Shaping an antibody Fv against bleomycin resistance protein

How does an antibody grip a surface that mixes charged side chains, nonpolar patches and exposed backbone? This site on bacterial bleomycin resistance protein spreads all three across helices and loops, so a binder must cover nonpolar surface while finding partners for the polar groups it buries.

Target: MPSRFSRTTPVLRIFDIAKAREFYLDYLGFRLDWEHRFEPDLPLYMQVSRDDAVLHLSEHHGDCSPGAKLLLDTTGLRDYHAELAAKGYTYLRPGLETPPWGGLTMTVTDPFSNRIVFTERTDETIGV

Starting Fv: VH: EVTLKESGPALVKPTQTLTLTCTFSGFSLDDSFSGVGWIRQPPGKALEWLANIHWNDTKVYNPSLKNRLTISKDTSKNQVVLTMTNMDPVDTATYYCARSKTPKDEVWGQGTMVTVSS VL: DIQMTQSPSSLSASVGDRVTITCLASEDIYYYLAWYQQKPGKAPKLLIYAASYLRSGVPSRFSGSGSGTDYTLTISSLQPEDFATYYCQQLYSYSWTFGGGTKVEIK

Co-folded model of the target and the binder:
Amino acid sequence: MPSRFSRTTPVLRIFDIAKAREFYLDYLGFRLDWEHRFEPDLPLYMQVSRDDAVLHLSEHHGDCSPGAKLLLDTTGLRDYHAELAAKGYTYLRPGLETPPWGGLTMTVTDPFSNRIVFTERTDETIGV
Amino acid sequence: EVTLKESGPALVKPTQTLTLTCTFSGFSLDDSFSGVGWIRQPPGKALEWLANIHWNDTKVYNPSLKNRLTISKDTSKNQVVLTMTNMDPVDTATYYCARSKTPKDEVWGQGTMVTVSS
Amino acid sequence: DIQMTQSPSSLSASVGDRVTITCLASEDIYYYLAWYQQKPGKAPKLLIYAASYLRSGVPSRFSGSGSGTDYTLTISSLQPEDFATYYCQQLYSYSWTFGGGTKVEIK
């Protein structure tokens, strides 16, 4: 039977659970799906999601390096930008940018230097 | 309860360097996305932003004053320090420090009046 | 650097009047705008953030609106305690800038 790849689930390096919860849950508006810790004093691993987007956040040293960059396909990016602006963070103030190819992007950086680039394509850029 | 208090000299002579300390309690500047800023207001005039320092040691200066300003922090002492060189009588103002992160977290100090004269 | 042009610089009004204050930014600030109220001898007090959201405890007669470069503070029915100086502030660029202020005085 021929193989087929499908959804990618990125694993992002985190160093502080409270800071990660603030950024991914309170700021970005992802929900916590589950969390796992083998023992109370061992590293935490969690899944967060919003719509079809699923991320894993890991305190485990060996799972990933800090400073990852993700592109996240988005529709309604102007509305999501307004949602984030309404939270009133004075440091977190991502802008909307128009790349040379058209469409919209918005970049956010978490407390651990992971970057998420929300990308909304126009009809002209679909499929690129 | 979050509080901030400005301290420094009330009188400075022209050409001298002003050093202002913001001492705060009730939060740590290690808290993600937190910042402390300095704002001044000459008597009867508008507010003017001077500089900010953030939890990740990012420093931002008013471009018209950047050559005269230095901001630093000592997280263990809960202090932020602003220095301003080459003071002039036009720099006479009330100087405020303020914490910012979200609107819920915003707090200003009471301000300290600094007079620059001979 | 983003410049904020606030108008009018002063106005006289009576209790019960509707008051409108405008801020123009030199470039798009994407709703990253705050409004402050300042009374003599006091530090500024945040009223509105993100252009239109009232800080907890601010009376509902205050409202903010606008987008892009044009933003407005409205006091729907002026009260005696609202006589103060009002400032806008953009928070979009790293060099946060204030408007020149609007002094609201008793007519």

All structures and binding effects here are computed predictions, not experimental findings. Numbering is sequential along each chain. Each variant is built on and compared with the current lead, initially the starting Fv.

1. Heavy-chain N56M replaces a hydrogen-bond partner of target Tyr91. Heavy-chain K101M replaces a lysine that salt-bridges target Glu22, touches Tyr89 and pairs backbones with Thr90. Is this variant affinity-enhancing, affinity-reducing or neutral? Result: Strongly affinity-reducing, as predicted. No reliable pose emerges; losing the polar side chains may explain this, but neither substitution is isolated.

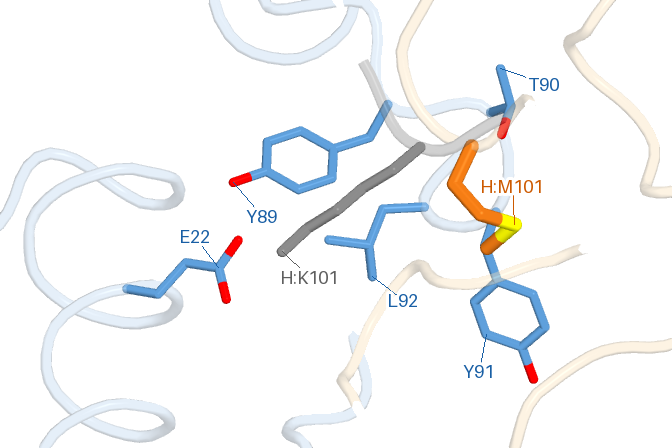
Heavy-chain K101M overlaid on the earlier pose, with the old side chain gray, the new one orange, and target Glu22 and Tyr89 through Leu92 blue. Here and below, any dashes link polar atoms that lie close in one sampled model; the text follows the consensus of the predictions, so the two can differ.

2. Light-chain Y31L replaces a tyrosine with no lasting target contact. Is affinity likely to rise or fall? Result: A large gain is predicted, making this the current lead. The leucine packs against target Ala82. Light-chain Tyr30 leaves target His81 for Gly95 and the Leu96 backbone, while light-chain Tyr32 hydrogen-bonds to the target Pro94 backbone. The smaller side chain may let its neighbors settle.

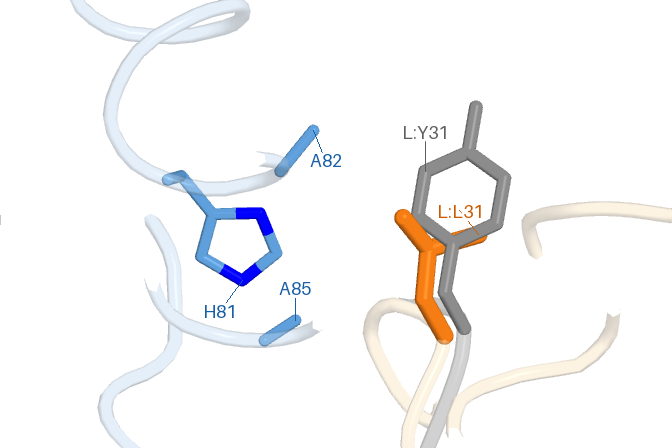
Light-chain Y31L with target His81, Ala82 and Ala85.

3. Heavy-chain H54Y changes a ring resting on target Tyr91, and heavy-chain V60A trims a residue without steady contact. Does the variant gain or lose affinity? Result: Neither; predicted affinity holds and the lead stays. Tyrosine also meets target Tyr91, suggesting that either ring serves.

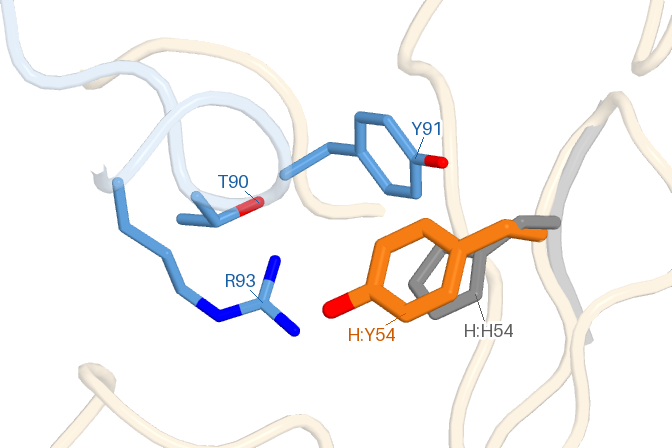
Heavy-chain H54Y with target Thr90, Tyr91 and Arg93.

4. Heavy-chain T58E replaces a threonine that grazes target Tyr91. Could it boost binding? Result: No, modelled binding stays level and the lead is unchanged. Glutamate hydrogen-bonds to that tyrosine, perhaps only repaying the cost of shedding water.

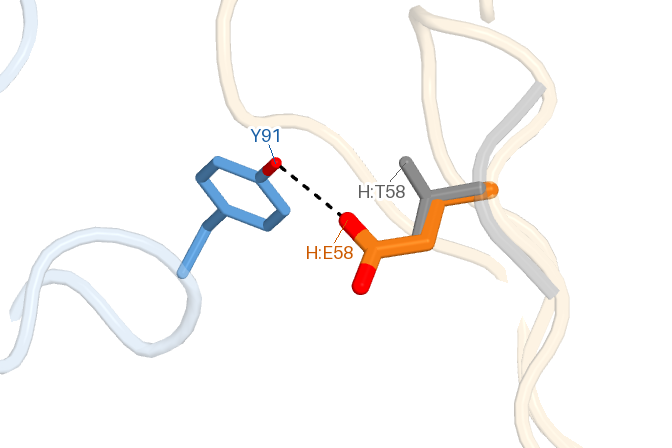
Heavy-chain T58E with target Tyr91.

5. Heavy-chain S100N alters a serine hydrogen-bonded to target Thr90. Light-chain Y30K removes a tyrosine that covers target Gly95 and Leu96 and bonds to the latter's backbone. Is the pair enhancing, reducing or neutral? Result: Sharply reducing for predicted affinity. Without a dependable pose, the cause is uncertain, though lysine is a poor substitute for a flat ring.

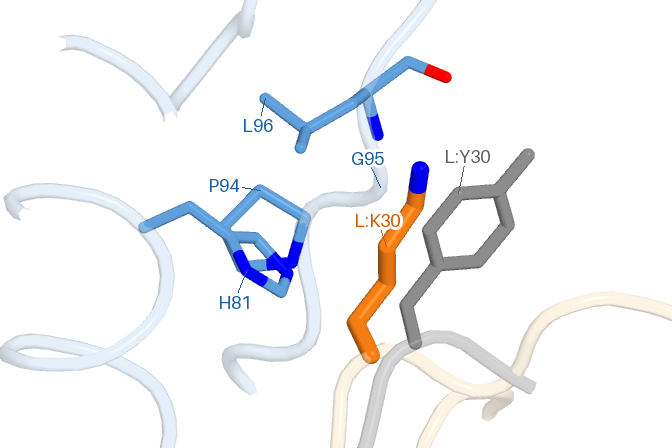
Light-chain Y30K overlaid on the earlier pose, with target His81, Pro94, Gly95 and Leu96.

6. Heavy-chain S32A changes a residue against target Lys19, and light-chain Y94D replaces a tyrosine that skims target Arg93. Is a gain or a loss more likely? Result: A gain is predicted, and both substitutions enter the current lead. Alanine keeps its contact, while aspartate forms a salt bridge with target Arg93. Heavy-chain Trp55 and light-chain Trp96 add packing against target Lys19 and Arg93, respectively. Charge pairing plausibly helps, although alanine may contribute.

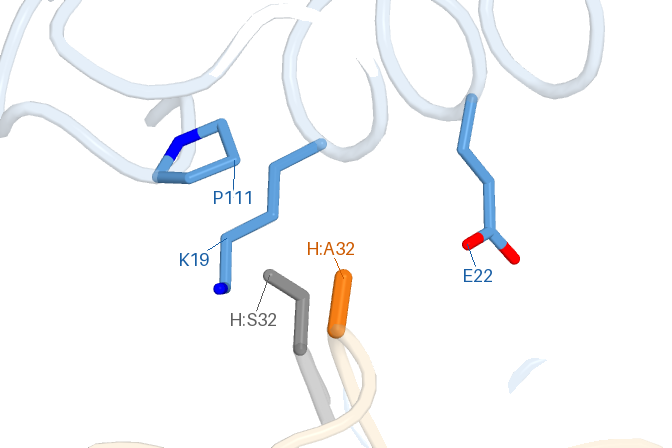
Heavy-chain S32A with target Lys19, Glu22 and Pro111.

7. Heavy-chain W55V shrinks a residue spanning target Lys19, Tyr91 and Pro111, while light-chain D94M replaces the charged partner of target Arg93. Does affinity rise or fall? Result: Predicted affinity falls. Valine makes no steady contact, methionine only brushes the arginine, and hydrogen bonds from heavy-chain Asn56 and Ser100 disappear. Lost aromatic packing, the lost salt bridge or both could be responsible.

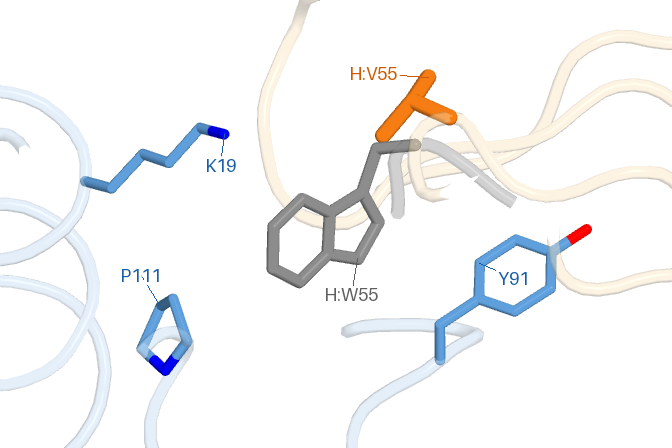
Heavy-chain W55V with target Lys19, Tyr91 and Pro111.

8. Heavy-chain P103L replaces a proline against target Gly88, and light-chain L91Y changes a residue whose backbone bonds to target Arg93. Could they strengthen binding? Result: Yes, computed binding improves, and both join the current lead. Both new side chains pack against target Thr90, and the Arg93 bond persists. The leucine also makes a backbone-to-backbone hydrogen bond with target Gly88, possibly because it has the amide hydrogen that proline lacks. Their contributions cannot be separated.

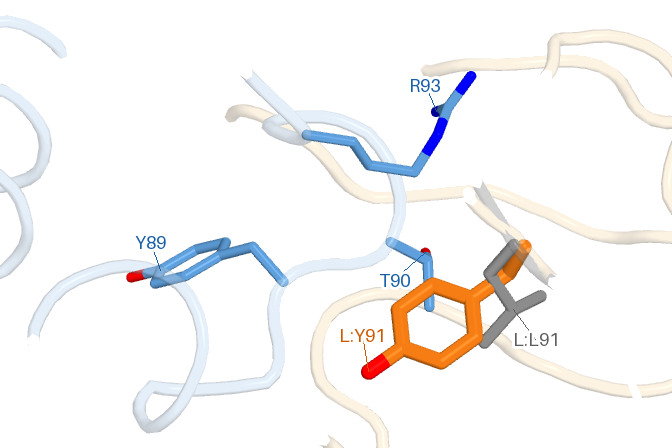
Light-chain L91Y with target Tyr89, Thr90 and Arg93.

9. Light-chain Y53N removes a ring lying against target Ala86. Is it enhancing, reducing or neutral? Result: Neutral in the prediction, so the lead stands. Asparagine still reaches that alanine, suggesting that this small contact needs no ring.

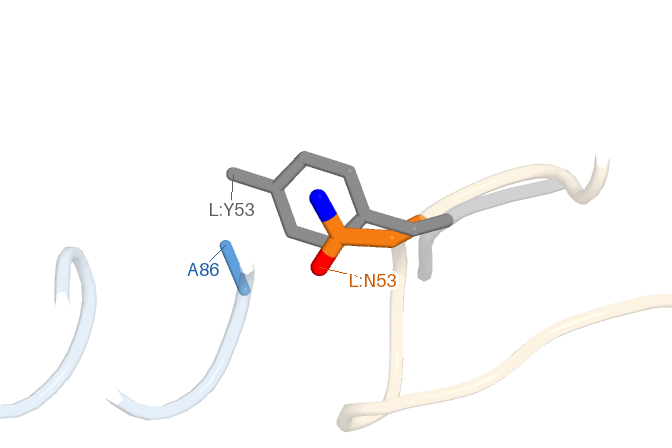
Light-chain Y53N with target Ala86.

10. Heavy-chain A32L enlarges a residue touching target Lys19, and heavy-chain S100F replaces the serine hydrogen-bonded to target Thr90. Is affinity likely to grow or shrink? Result: Likely neither; computed affinity holds, as does the lead. Leucine additionally reaches target Glu22 and Pro111, while phenylalanine touches Thr90 without hydrogen bonds. Added packing may offset those bonds and contacts lost nearby.

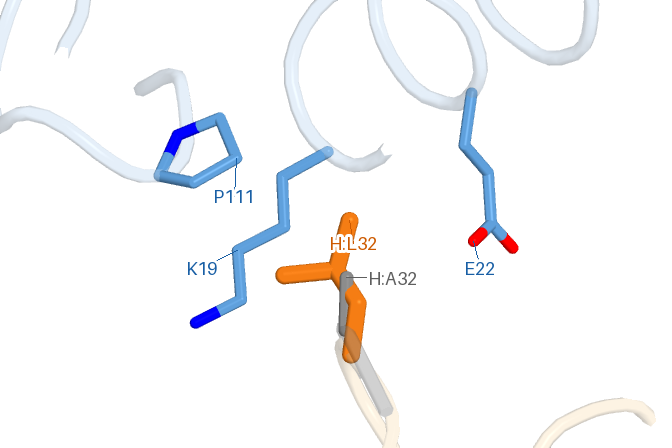
Heavy-chain A32L with target Lys19, Glu22 and Pro111.

11. Heavy-chain L103Y changes the leucine at target Gly88 and Thr90. Light-chain Y30I replaces the tyrosine engaging target His81, Gly95 and Leu96. Does the variant gain or lose? Result: It loses much predicted affinity. The new tyrosine's backbone bonds to target Ala86 instead of Gly88, and Thr90 packing is lost. Isoleucine keeps only target Gly95, forfeiting two hydrogen bonds. Either disruption could be costly.

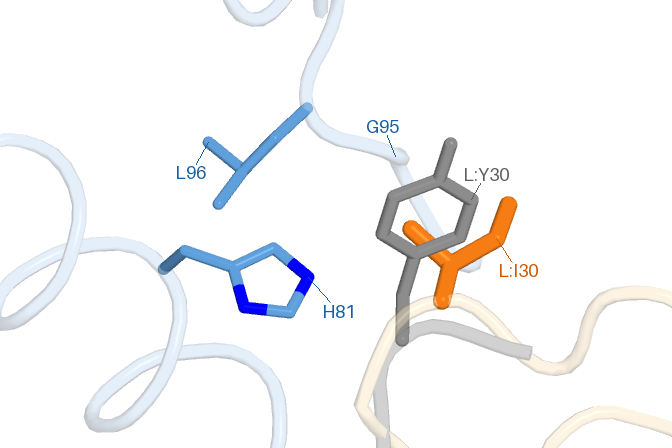
Light-chain Y30I with target His81, Gly95 and Leu96.

12. Light-chain Y30W enlarges that same tyrosine at target His81, Gly95 and Leu96, and light-chain A50W replaces an alanine grazing target Ala85 and Ala86. Could they boost binding? Result: No, modelled binding drops steeply. Light-chain Trp50 reaches target His81 and Ala85, but light-chain Trp30 has no stable contact and light-chain Leu31 loses its packing. The added bulk may crowd this loop away.

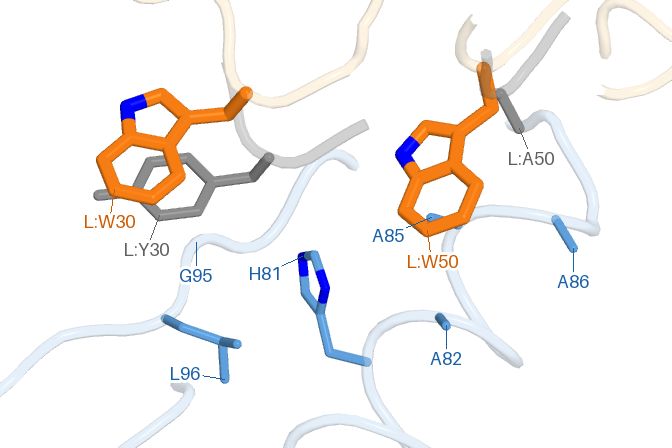
Light-chain Y30W and A50W with target His81, Ala82, Ala85, Ala86, Gly95 and Leu96.

13. Heavy-chain F33H alters a ring nestled among target Glu22, Phe23, Tyr89, Tyr91, Leu92 and Pro111. Is it enhancing, reducing or neutral? Result: Strongly affinity-reducing in the model. The pose shifts, leaving histidine against target Asp26 and Tyr89. This largely nonpolar pocket probably suits a smaller, more polar ring poorly.

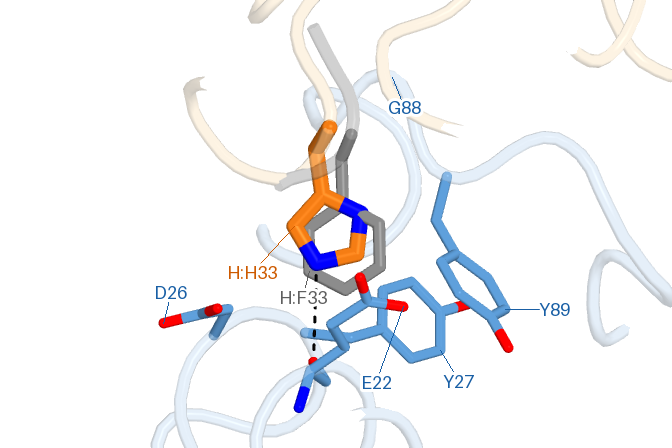
Heavy-chain F33H, with the old binder overlaid on the new pose, beside target Glu22, Asp26, Tyr27, Gly88 and Tyr89.

14. Heavy-chain D30S changes a residue scarcely reaching target Lys19, and heavy-chain S100K replaces the serine bonded to target Thr90. Should affinity rise or fall? Result: Neither is predicted, and the lead remains. The new serine stays marginal, while the new lysine retains the backbone bond to target Thr90, suggesting that the hydroxyl it replaces is dispensable.

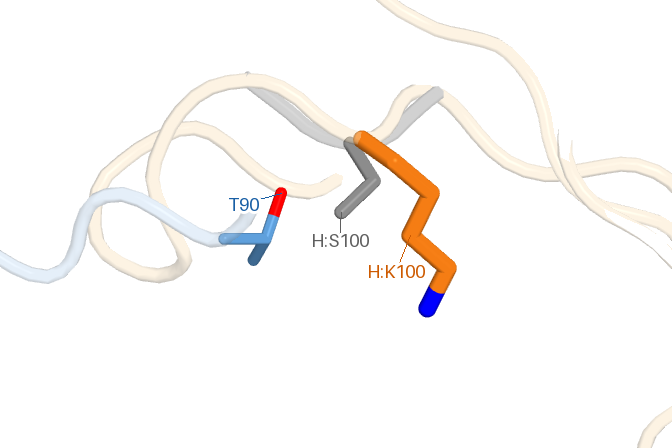
Heavy-chain S100K with target Thr90.

15. Heavy-chain F33L replaces the ring in the pocket around target Phe23 and Leu92, and light-chain Y53W enlarges the ring on target Ala86. Is affinity gained or lost? Result: A large loss is predicted. In a shifted pose, leucine meets target Asp26 and Lys87 through Tyr89, and tryptophan meets target Asp79 and Ala82. Hydrophobicity alone may not satisfy the pocket, though tryptophan could share the blame.

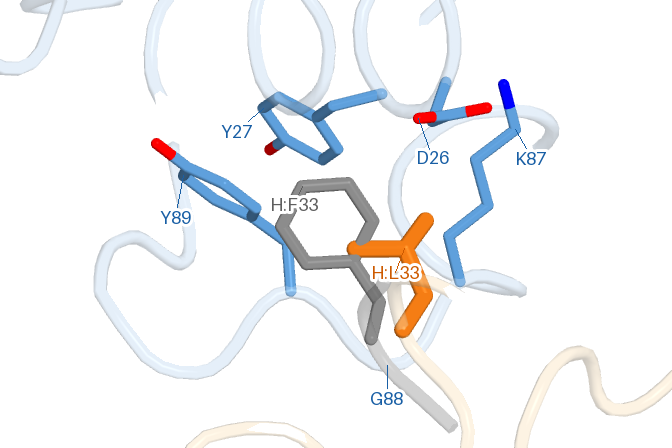
Heavy-chain F33L, with the old binder overlaid on the new pose, beside target Asp26, Tyr27, Lys87, Gly88 and Tyr89.

16. Heavy-chain H54Y swaps the ring on target Tyr91, and heavy-chain S100G removes the side chain bonded to target Thr90. Could they improve binding? Result: No, expected binding stays level and the lead is kept. Tyrosine preserves the packing, while glycine hardly contacts the threonine, so the serine's bonds appear nonessential.

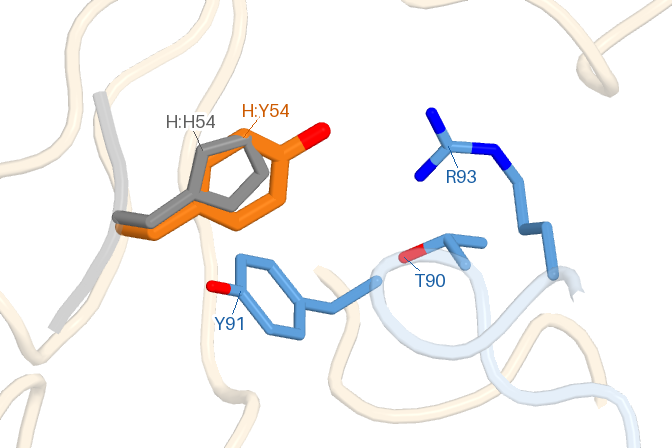
Heavy-chain H54Y with target Thr90, Tyr91 and Arg93.

17. Heavy-chain V60A, on its own, shortens a valine lacking steady target contact. Is it enhancing, reducing or neutral? Result: Predicted to be neutral, and not carried forward. Alanine likewise makes no lasting contact, which probably explains the indifference.

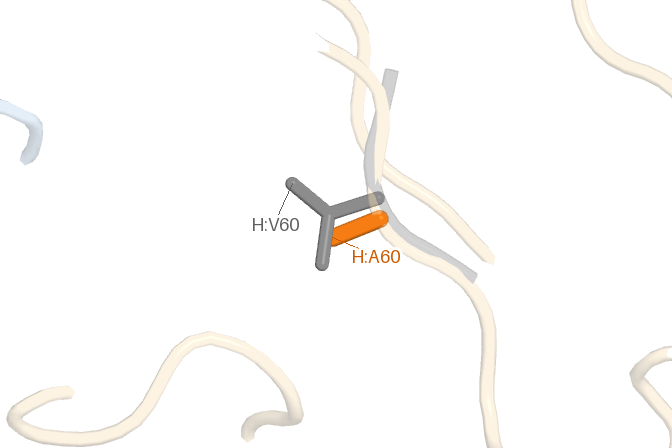
Heavy-chain V60A, with no target residue near enough to draw.

The best design overall is variant 8, carrying heavy-chain S32A and P103L with light-chain Y31L, L91Y and Y94D. It is predicted to bind far better than the start, with a confidently modelled interface.

Final Fv: VH: EVTLKESGPALVKPTQTLTLTCTFSGFSLDDAFSGVGWIRQPPGKALEWLANIHWNDTKVYNPSLKNRLTISKDTSKNQVVLTMTNMDPVDTATYYCARSKTLKDEVWGQGTMVTVSS VL: DIQMTQSPSSLSASVGDRVTITCLASEDIYLYLAWYQQKPGKAPKLLIYAASYLRSGVPSRFSGSGSGTDYTLTISSLQPEDFATYYCQQYYSDSWTFGGGTKVEIK

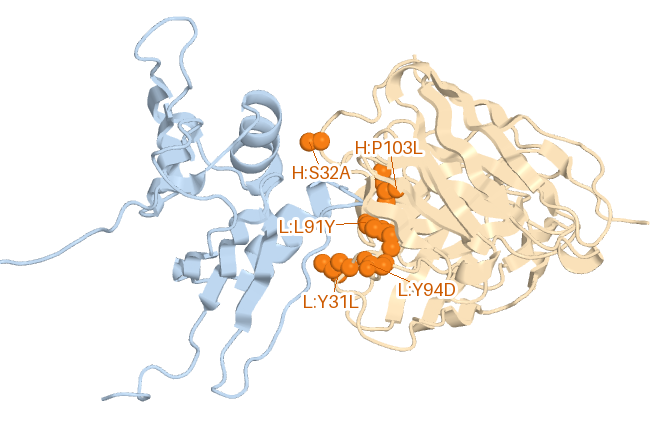
The final complex, with the target pale blue, the binder pale orange and side chains that differ from the start as orange spheres.

What does this target want from a binder? On the heavy chain, the predictions favor Phe33 filling the target's nonpolar pocket, Trp55 covering target Lys19 and Tyr91, and Asn56 hydrogen-bonding to that tyrosine. They also favor heavy-chain Lys101 opposite target Glu22, and heavy-chain Leu103 pairing with the target loop's backbone.

On the light chain, they favor Tyr30 and Tyr32 bonding to exposed target backbone, a compact nonpolar Leu31 against the helix, Tyr91 over target Thr90, and an acidic residue at position 94 facing target Arg93. Of these preferences, only heavy-chain Phe33 and light-chain Leu31 are isolated by single substitutions; the rest come from paired changes or modelled contacts.

Heavy-chain positions 54, 58, 60 and 100 appear more forgiving. The predictions argue against a polar ring in the pocket and, less directly, against replacing light-chain Tyr30, removing the salt bridges or crowding the target helix with tryptophan.